A protein surface that mixes oily side chains with charged ones poses a chemical problem: a binder must shield the former from water without leaving the latter buried and unpaired. The target here is a bacterial RNA polymerase sigma factor, possibly a single domain, and the binder is a nanobody with three binding loops, CDR1 to CDR3. Structures and outcomes alike are computed, so every statement about binding is a prediction.

Target: DDLTLQEALNGFLGMLGEEKRNIFLRRYWYLDSVAEIAKRFGVSQSKVKTTLFRIRKQLREYLRKEGYTV

Starting nanobody: EVQLVESGGGLVQAGDSLRLSCTASGRTYGILTMAWFRQAPGKEREFVSVISLLSGKTDYADSVRGRFSISADSAKNTVYLQMNSLKPEDTAVYYCAVEPFPGFGNVRSPEGYAHWGQGTQVTVSS

Computed backbone of the complex, before any changes:
């Protein structure tokens, strides 16, 4: 409960595989669209969306477990 | 459970400036992206600007780039929109929006946002 959001996110990101982490950062740190991410990583837009959906669920669960109201 | 309150709208003349603000309260942990949209009468909500609370990176609709500037105080979950060189075509209700978790939608699309404020009216007369 004494972790900042940034510290909690760094911990969460450290638990992700490299592909998921990179997709997350492109979307939320660099504000790329799904289409831009798909082009950058050579994957389908559907793959990007599915990956972000799964990361979103995992992040919500992680933050709740760490005591954040999300 | 996230509440967004916009302020700063009003009636101004072409060429004037306004500064909008939007404060998020309630369940604000995990908010990564805050954005401004606007809706003119009879039109769909359109993207204005977005900022990443993680990096400070910004993006703008072409129609406002160079005139509007978005900034944030992430510690207070507050975003600002400085609107300079206002034109009558900027007349609209301006809405603040947030993704309470990493949404998977396009940051430029209304469908990418789960929580919206009630809006603040900006009217620019010639």
């Amino acid at each position: 409960d004494d972790l900042t959001l940034q510290e909690a996110l760094n911990g969460f990101l450290g638990m992700l595989g490299e592909e998921k982490r990179n997709i997350f950062l492109r979307r939320y740190w660099y504000l790329d669209s799904v289409a831009e991410i798909a082009k950058r990583f050579g994957v389908s837009q559907s793959k990007v969306k599915t990956t972000l959906f799964r990361i979103r669920k995992q992040l919500r669960e992680y933050l709740r477990k760490e005591g954040y109201t999300v | 459970e996230v509440q967004l309150v916009e302020s700063g709208g009003g009636l101004v003349q072409a060429g004037d400036s306004l500064r909008l603000s939007c404060t998020a309260s309630g369940r604000t942990y995990g908010i990564l992206t805050m954005a401004w949209f606007r809706q003119a009468p009879g039109k769909e909500r359109e993207f204005v600007s977005v900022i990443s609370l993680l990096s400070g990176k910004t993006d703008y609709a072409d129609s406002v780039r160079g005139r509007f500037s978005i900034s944030a105080d992430s510690a207070k979950n507050t975003v600002y929109l400085q609107m300079n060189s206002l034109k009558p075509e900027d007349t609209a209700v301006y809405y603040c929006a947030v993704e309470p978790f990493p949404g998977f939608g396009n940051v430029r699309s209304p469908e990418g946002y789960a929580h919206w404020g009630q809006g603040t009216q900006v009217t620019v007369s010639s």

Numbering is sequential along each chain, not by an antibody scheme. Every swap is in the binder, and each variant is built on and compared with the incumbent, the best design so far.

## Positions 55 and 104

What effect do S55L in CDR2 and F104E in CDR3 have on binding? The starting design has no reliable pose, so neither old residue has known partners.

The predicted effect is unfavourable. The variant cannot be placed reliably either, leaving no contacts to explain why.

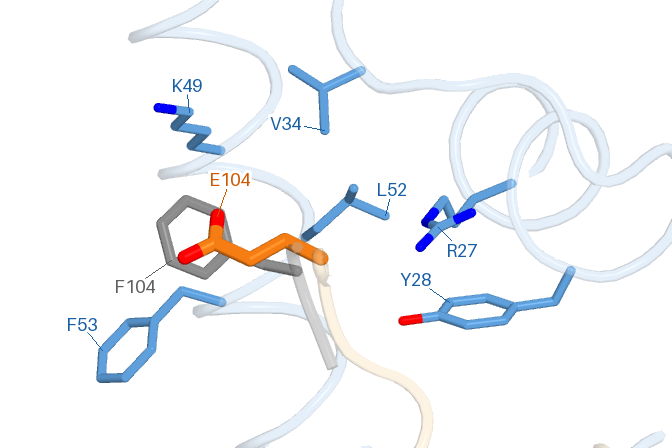
F104E near target Lys49, Leu52 and Phe53, with the old side chain gray, the new one orange and target residues blue. Dashes in these pictures mark polar contacts in a single prediction; the discussion ignores those that don't recur across predictions.

## Positions 54, 99 and 102

Do L54P in CDR2 and E99R and P102F in CDR3 strengthen the binder's hold?

No, predicted binding weakens. With both poses uncertain, no single swap can be blamed.

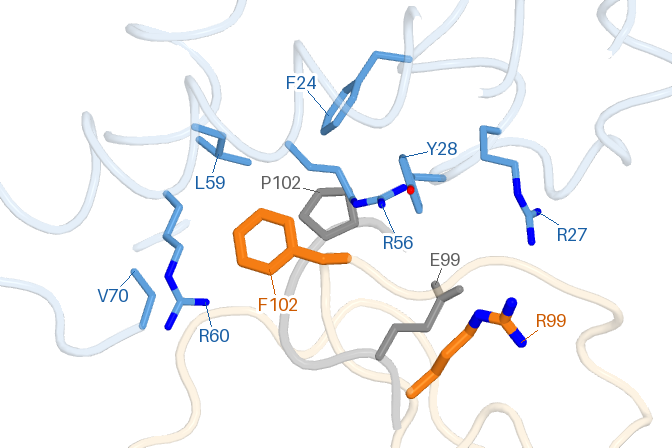
P102F and E99R near target Arg27, Tyr28, Arg56 and Arg60.

## Positions 27, 54 and 55

Do R27G in CDR1 and L54M and S55A in CDR2 improve or worsen binding?

They are predicted to worsen it. Again, no dependable pose offers a reason.

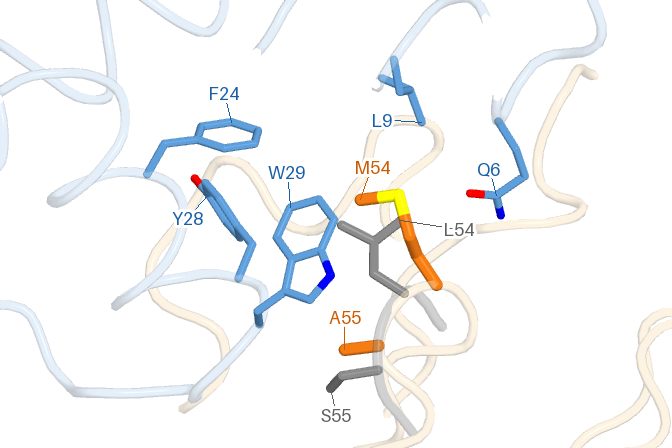
L54M and S55A near target Phe24, Tyr28 and Trp29.

## Positions 33, 50 and 102

What affinity change is expected from T33I in CDR1, V50I in CDR2 and P102F in CDR3, still on the unplaced starting design?

A large increase is expected, and this variant becomes the incumbent. A credible pose appears: Ile33 rests against target Tyr28 and Leu31, Ile50 against target Leu31, and Phe102 against target Phe53, Arg56, Lys57 and Arg60. Larger nonpolar side chains probably help by covering both oily residues and the hydrocarbon stems of basic ones. Credit belongs to the set, since P102F did not rescue the earlier variant containing it.

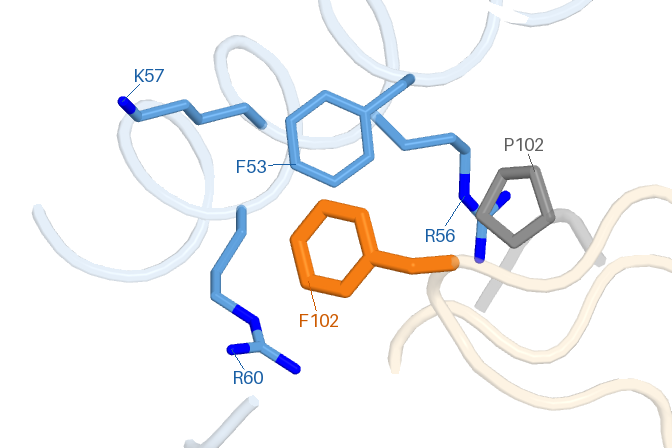
P102F near target Phe53, Arg56, Lys57 and Arg60.

## Positions 33, 102 and 105

How would I33V, F102L and G105Y change the interaction? Ile33 and Phe102 make the contacts just described, and the backbone of CDR3's Gly105 hydrogen-bonds to target Arg27.

They would greatly weaken it, the model predicts, and the pose becomes unreliable. Shrinking two packing residues could be responsible, as could crowding the glycine's place with a ring.

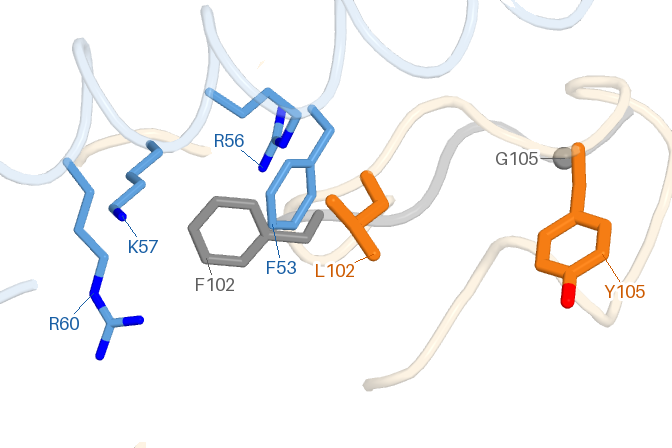
F102L and G105Y, with target Phe53, Arg56, Lys57 and Arg60.

## Positions 32, 101 and 103

With L32I, F101W and G103K, would the complex be more or less stable? In CDR1, Leu32 contacts target Phe24, Tyr28 and Arg56. In CDR3, Phe101 lies against target Arg56, Leu59 and Arg60, its backbone hydrogen-bonding to that Arg56, while Gly103 grazes target Arg27 and Tyr28.

It is predicted to be far less stable, with no trustworthy pose. Altered shapes may fit poorly, or the lysine may repel target Arg27.

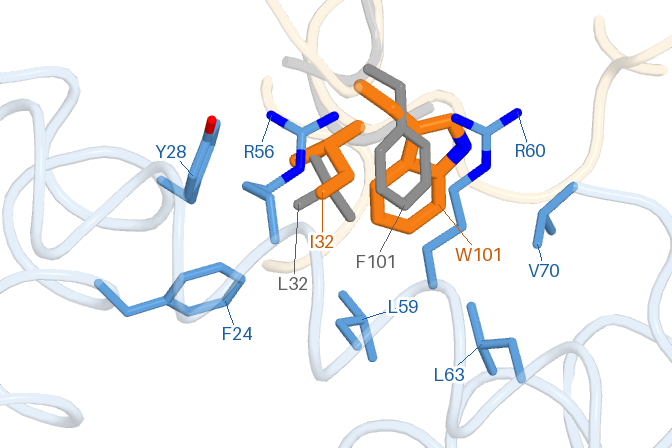
F101W and L32I near target Phe24, Tyr28, Arg56, Leu59 and Arg60.

## Positions 104 and 107

What is the effect of F104T and V107P in CDR3? Phe104 nestles against target Leu52, Phe53 and Arg56, while Val107 only brushes target Arg27.

Predicted binding suffers. Pro107 gains packing with target Arg27, Asp32 and Ser33, but Thr104 hardly reaches the target, and CDR1 loses contacts with target Leu5 and Arg56. The proline probably cannot make up for the missing ring.

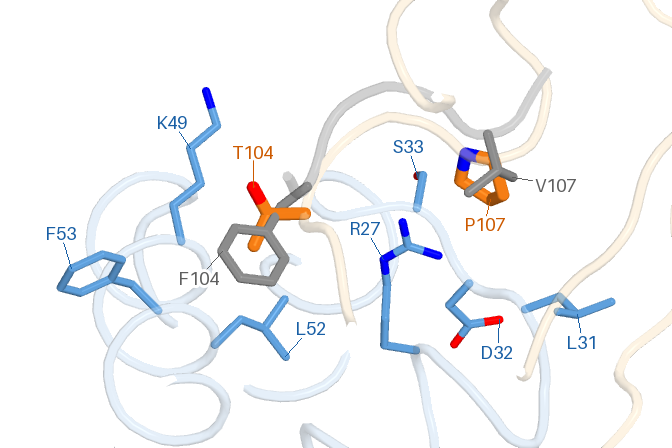
F104T and V107P near target Arg27, Asp32, Ser33, Leu52 and Phe53.

## Position 57

Does K57S strengthen the hold? CDR2's Lys57 lies against target Tyr30.

No, predicted binding is much weaker. Ser57 hydrogen-bonds to the backbone of target Trp29, and other contacts shift, including a new salt bridge from binder Glu99 to target Arg56. Packing on target Tyr30 disappears, however, and binder Ser52 leaves target Leu31. Lysine's long stem likely provides cover that serine cannot.

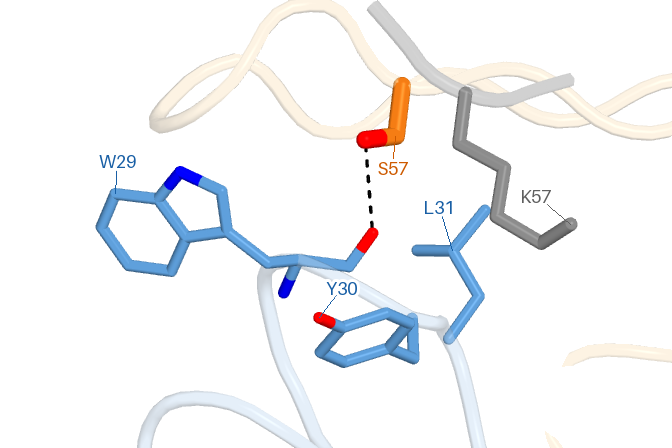
K57S near target Trp29, Tyr30 and Leu31.

## Position 54

Does L54I improve or worsen binding? Leu54 fits against an aromatic cluster, target Phe24, Tyr28 and Trp29.

It worsens predicted binding sharply. Ile54 keeps only target Trp29, and small gains elsewhere do not compensate. Isoleucine matches leucine in size but branches nearer the backbone, so shape is the likely problem.

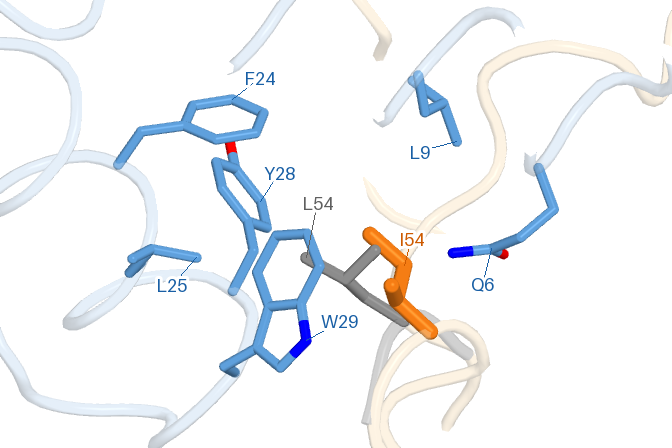
L54I near target Phe24, Tyr28 and Trp29.

## Positions 29 and 101

What affinity change is expected from Y29A and F101E? CDR1's Tyr29 touches target Leu5 and Tyr68, and Phe101 covers target Arg56, Leu59 and Arg60.

An increase is expected, making this the incumbent. Ala29 retains target Tyr68, and Glu101 packs against target Arg60 and forms a salt bridge with it. Binder Arg27 also reaches target Val70, and binder Glu99 meets target Tyr28. Charge pairing plausibly outweighs the lost rings, though neither swap is tested alone.

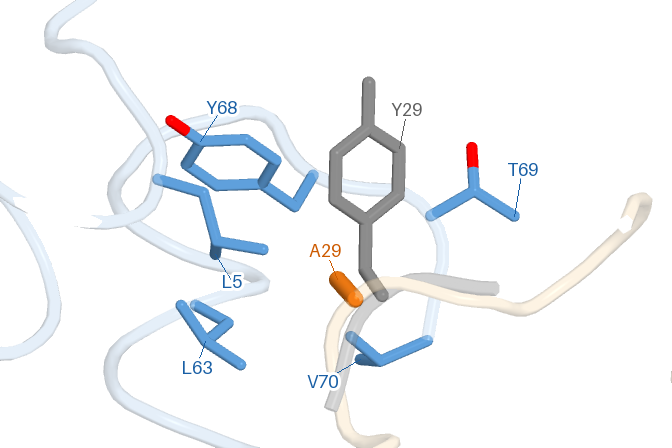
Y29A near target Leu5, Tyr68 and Val70.

## Positions 50, 52 and 55

How would I50V, S52G and S55D change the interaction? Ile50 and Ser52 both touch target Leu31. Ser52 hydrogen-bonds to the backbone of target Tyr28, and Ser55 to that of target Trp29, against which it also packs.

They would weaken it, by prediction. Asp55 still packs and hydrogen-bonds with target Trp29, but Val50 and Gly52 only skim the surface, and binder Lys57 leaves target Tyr30. CDR2 probably loses its close fit.

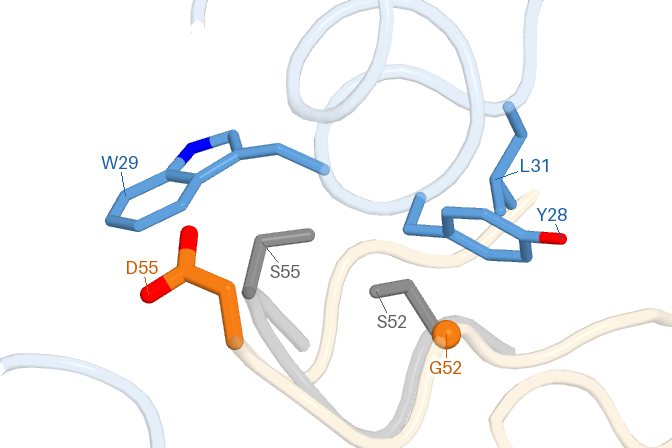
S52G and S55D near target Tyr28, Trp29 and Leu31.

## Position 30

Would G30S make the complex more or less stable? CDR1's Gly30 hydrogen-bonds through its backbone to target Arg56.

The model predicts a more stable complex, and this variant becomes the incumbent. Ser30 keeps the same bond, while binder Glu99 loses its packing on target Tyr28. The contacts do not explain the gain; serine may steady the loop by being less flexible than glycine.

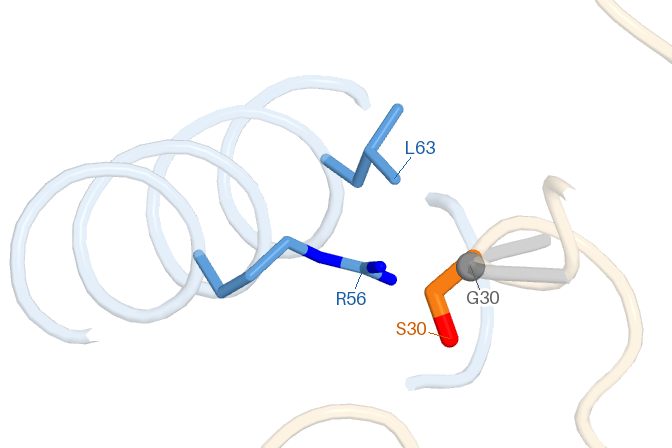
G30S near target Arg56 and Leu63.

## Position 101

What effect does E101D have? In the incumbent, Glu101 lies along target Arg56 and Arg60 and forms a salt bridge with the latter.

The predicted effect is unfavourable. Asp101 keeps the bridge, but both it and binder Phe102 lose packing on target Arg56, and binder Arg27 comes near the like-charged target Arg60. Glutamate's extra carbon seems to matter even when charge is preserved.

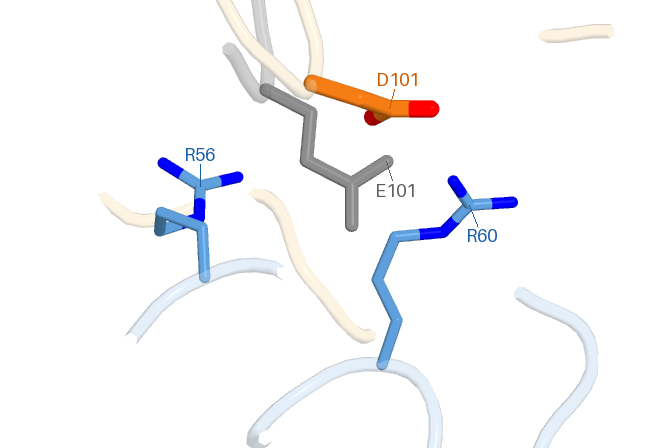
E101D near target Arg56 and Arg60.

## Positions 99 and 102

Do E99Q and F102V strengthen the hold? Glu99 forms a salt bridge with target Arg27, and Phe102 spans target Phe53, Arg56, Lys57 and Arg60.

No, predicted binding falls steeply, and the pose is no longer credible. A charge pair and a broad ring go together, so either loss could be the cause.

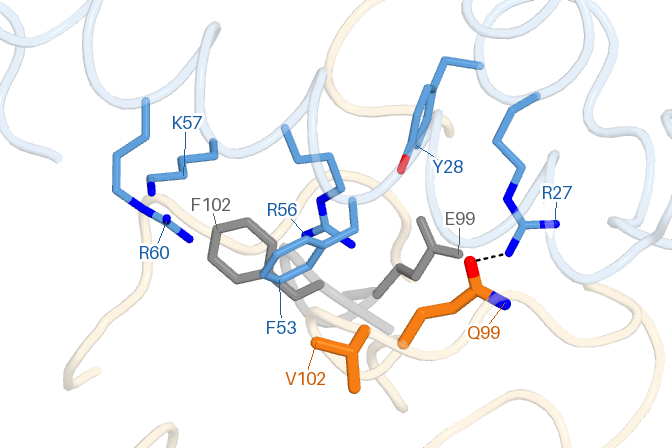
F102V and E99Q near target Arg27, Phe53, Arg56, Lys57 and Arg60.

## Position 99

Does E99Y, replacing the partner of target Arg27, improve or worsen binding?

It is predicted to worsen it greatly. Tyr99 hydrogen-bonds to that arginine and packs against it, but binder Phe104 loses target Arg56. A bulky neutral ring is apparently a poor substitute for the salt bridge.

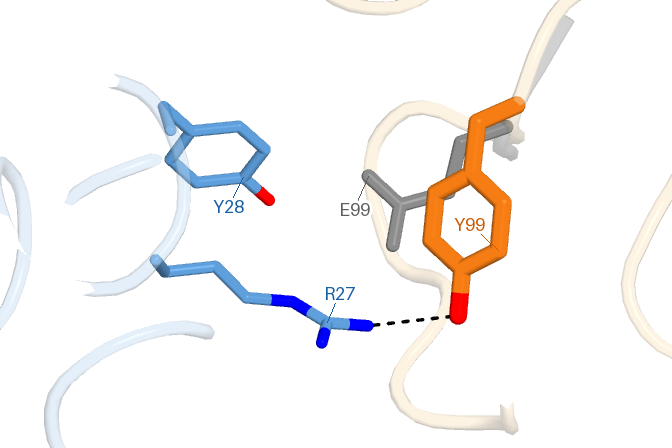
E99Y near target Arg27 and Tyr28.

## Positions 55 and 99

What affinity change is expected from S55K and E99D? Ser55 holds the backbone of target Trp29, and Glu99 pairs with target Arg27.

A large decrease is expected. Lys55 makes only glancing contact, while Asp99 turns to target Tyr28 and forms a salt bridge with target Arg56 instead. Amid wider shifts, binder Glu101 and Phe102 lose some packing. The new bonds probably cannot replace the original arrangement, though blame cannot be divided between the swaps.

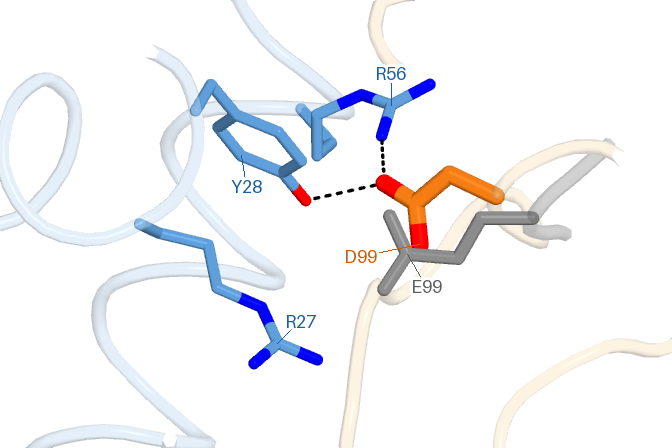
E99D near target Arg27, Tyr28 and Arg56.

## Positions 30, 33 and 102

How would S30F, I33Y and F102D change the interaction? Ser30's backbone bonds to target Arg56, Ile33 touches target Tyr28 and Leu31, and Phe102 covers target Phe53 and nearby basic residues.

They would weaken the modelled interaction. Phe30 trades the backbone bond for packing on target Arg56, Leu59 and Arg60, and Tyr33 adds a hydrogen bond to target Arg27. Asp102, however, retains only target Phe53. Losing the ring at 102 may outweigh the additions.

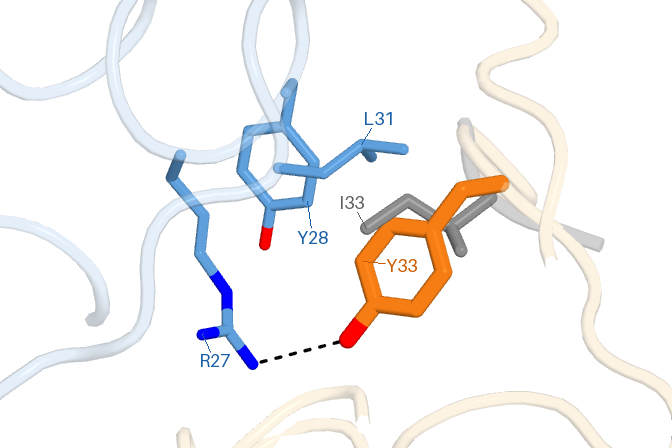
I33Y near target Arg27, Tyr28 and Leu31.

## The resulting design

The best design is the G30S variant, which also carries T33I, V50I, P102F, Y29A and F101E. It has a confident modelled interface and is predicted to bind far better than the start.

Final nanobody: EVQLVESGGGLVQAGDSLRLSCTASGRTASILIMAWFRQAPGKEREFVSIISLLSGKTDYADSVRGRFSISADSAKNTVYLQMNSLKPEDTAVYYCAVEPEFGFGNVRSPEGYAHWGQGTQVTVSS

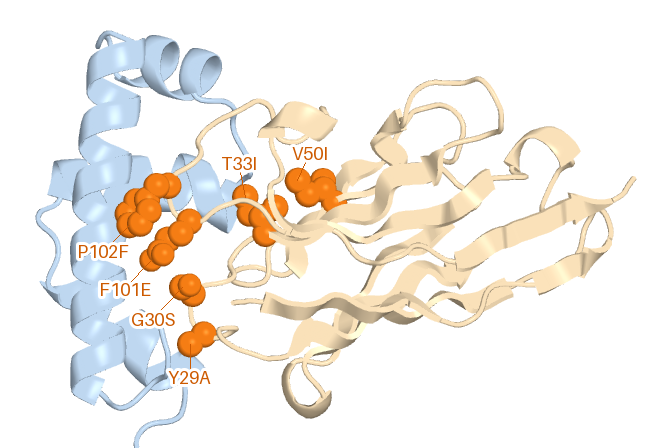
The whole final complex, with the target pale blue, the binder pale orange and side chains that differ from the start as orange spheres.

## What this target wants

The predictions favor close nonpolar cover for the target's stretch from Phe24 to Leu31, supplied by binder Leu32, Ile33, Ile50, Leu54 and the stem of Lys57. Binder Ser52 and Ser55 add hydrogen bonds to the target's backbone. Around target Phe53 and Arg56, the predictions favor aromatic rings at binder positions 102 and 104.

They also favor glutamates at binder positions 99 and 101, paired with target Arg27 and Arg60 respectively. Binder Ser30 and Gly105 offer backbone bonds to target Arg56 and Arg27.

Single swaps argue most directly against isoleucine at binder position 54, serine at 57, tyrosine at 99 and aspartate at 101. Combined swaps also warn against removing the rings at 102 and 104. In these models, keeping a side chain's charge or oiliness is not enough when its reach or shape changes.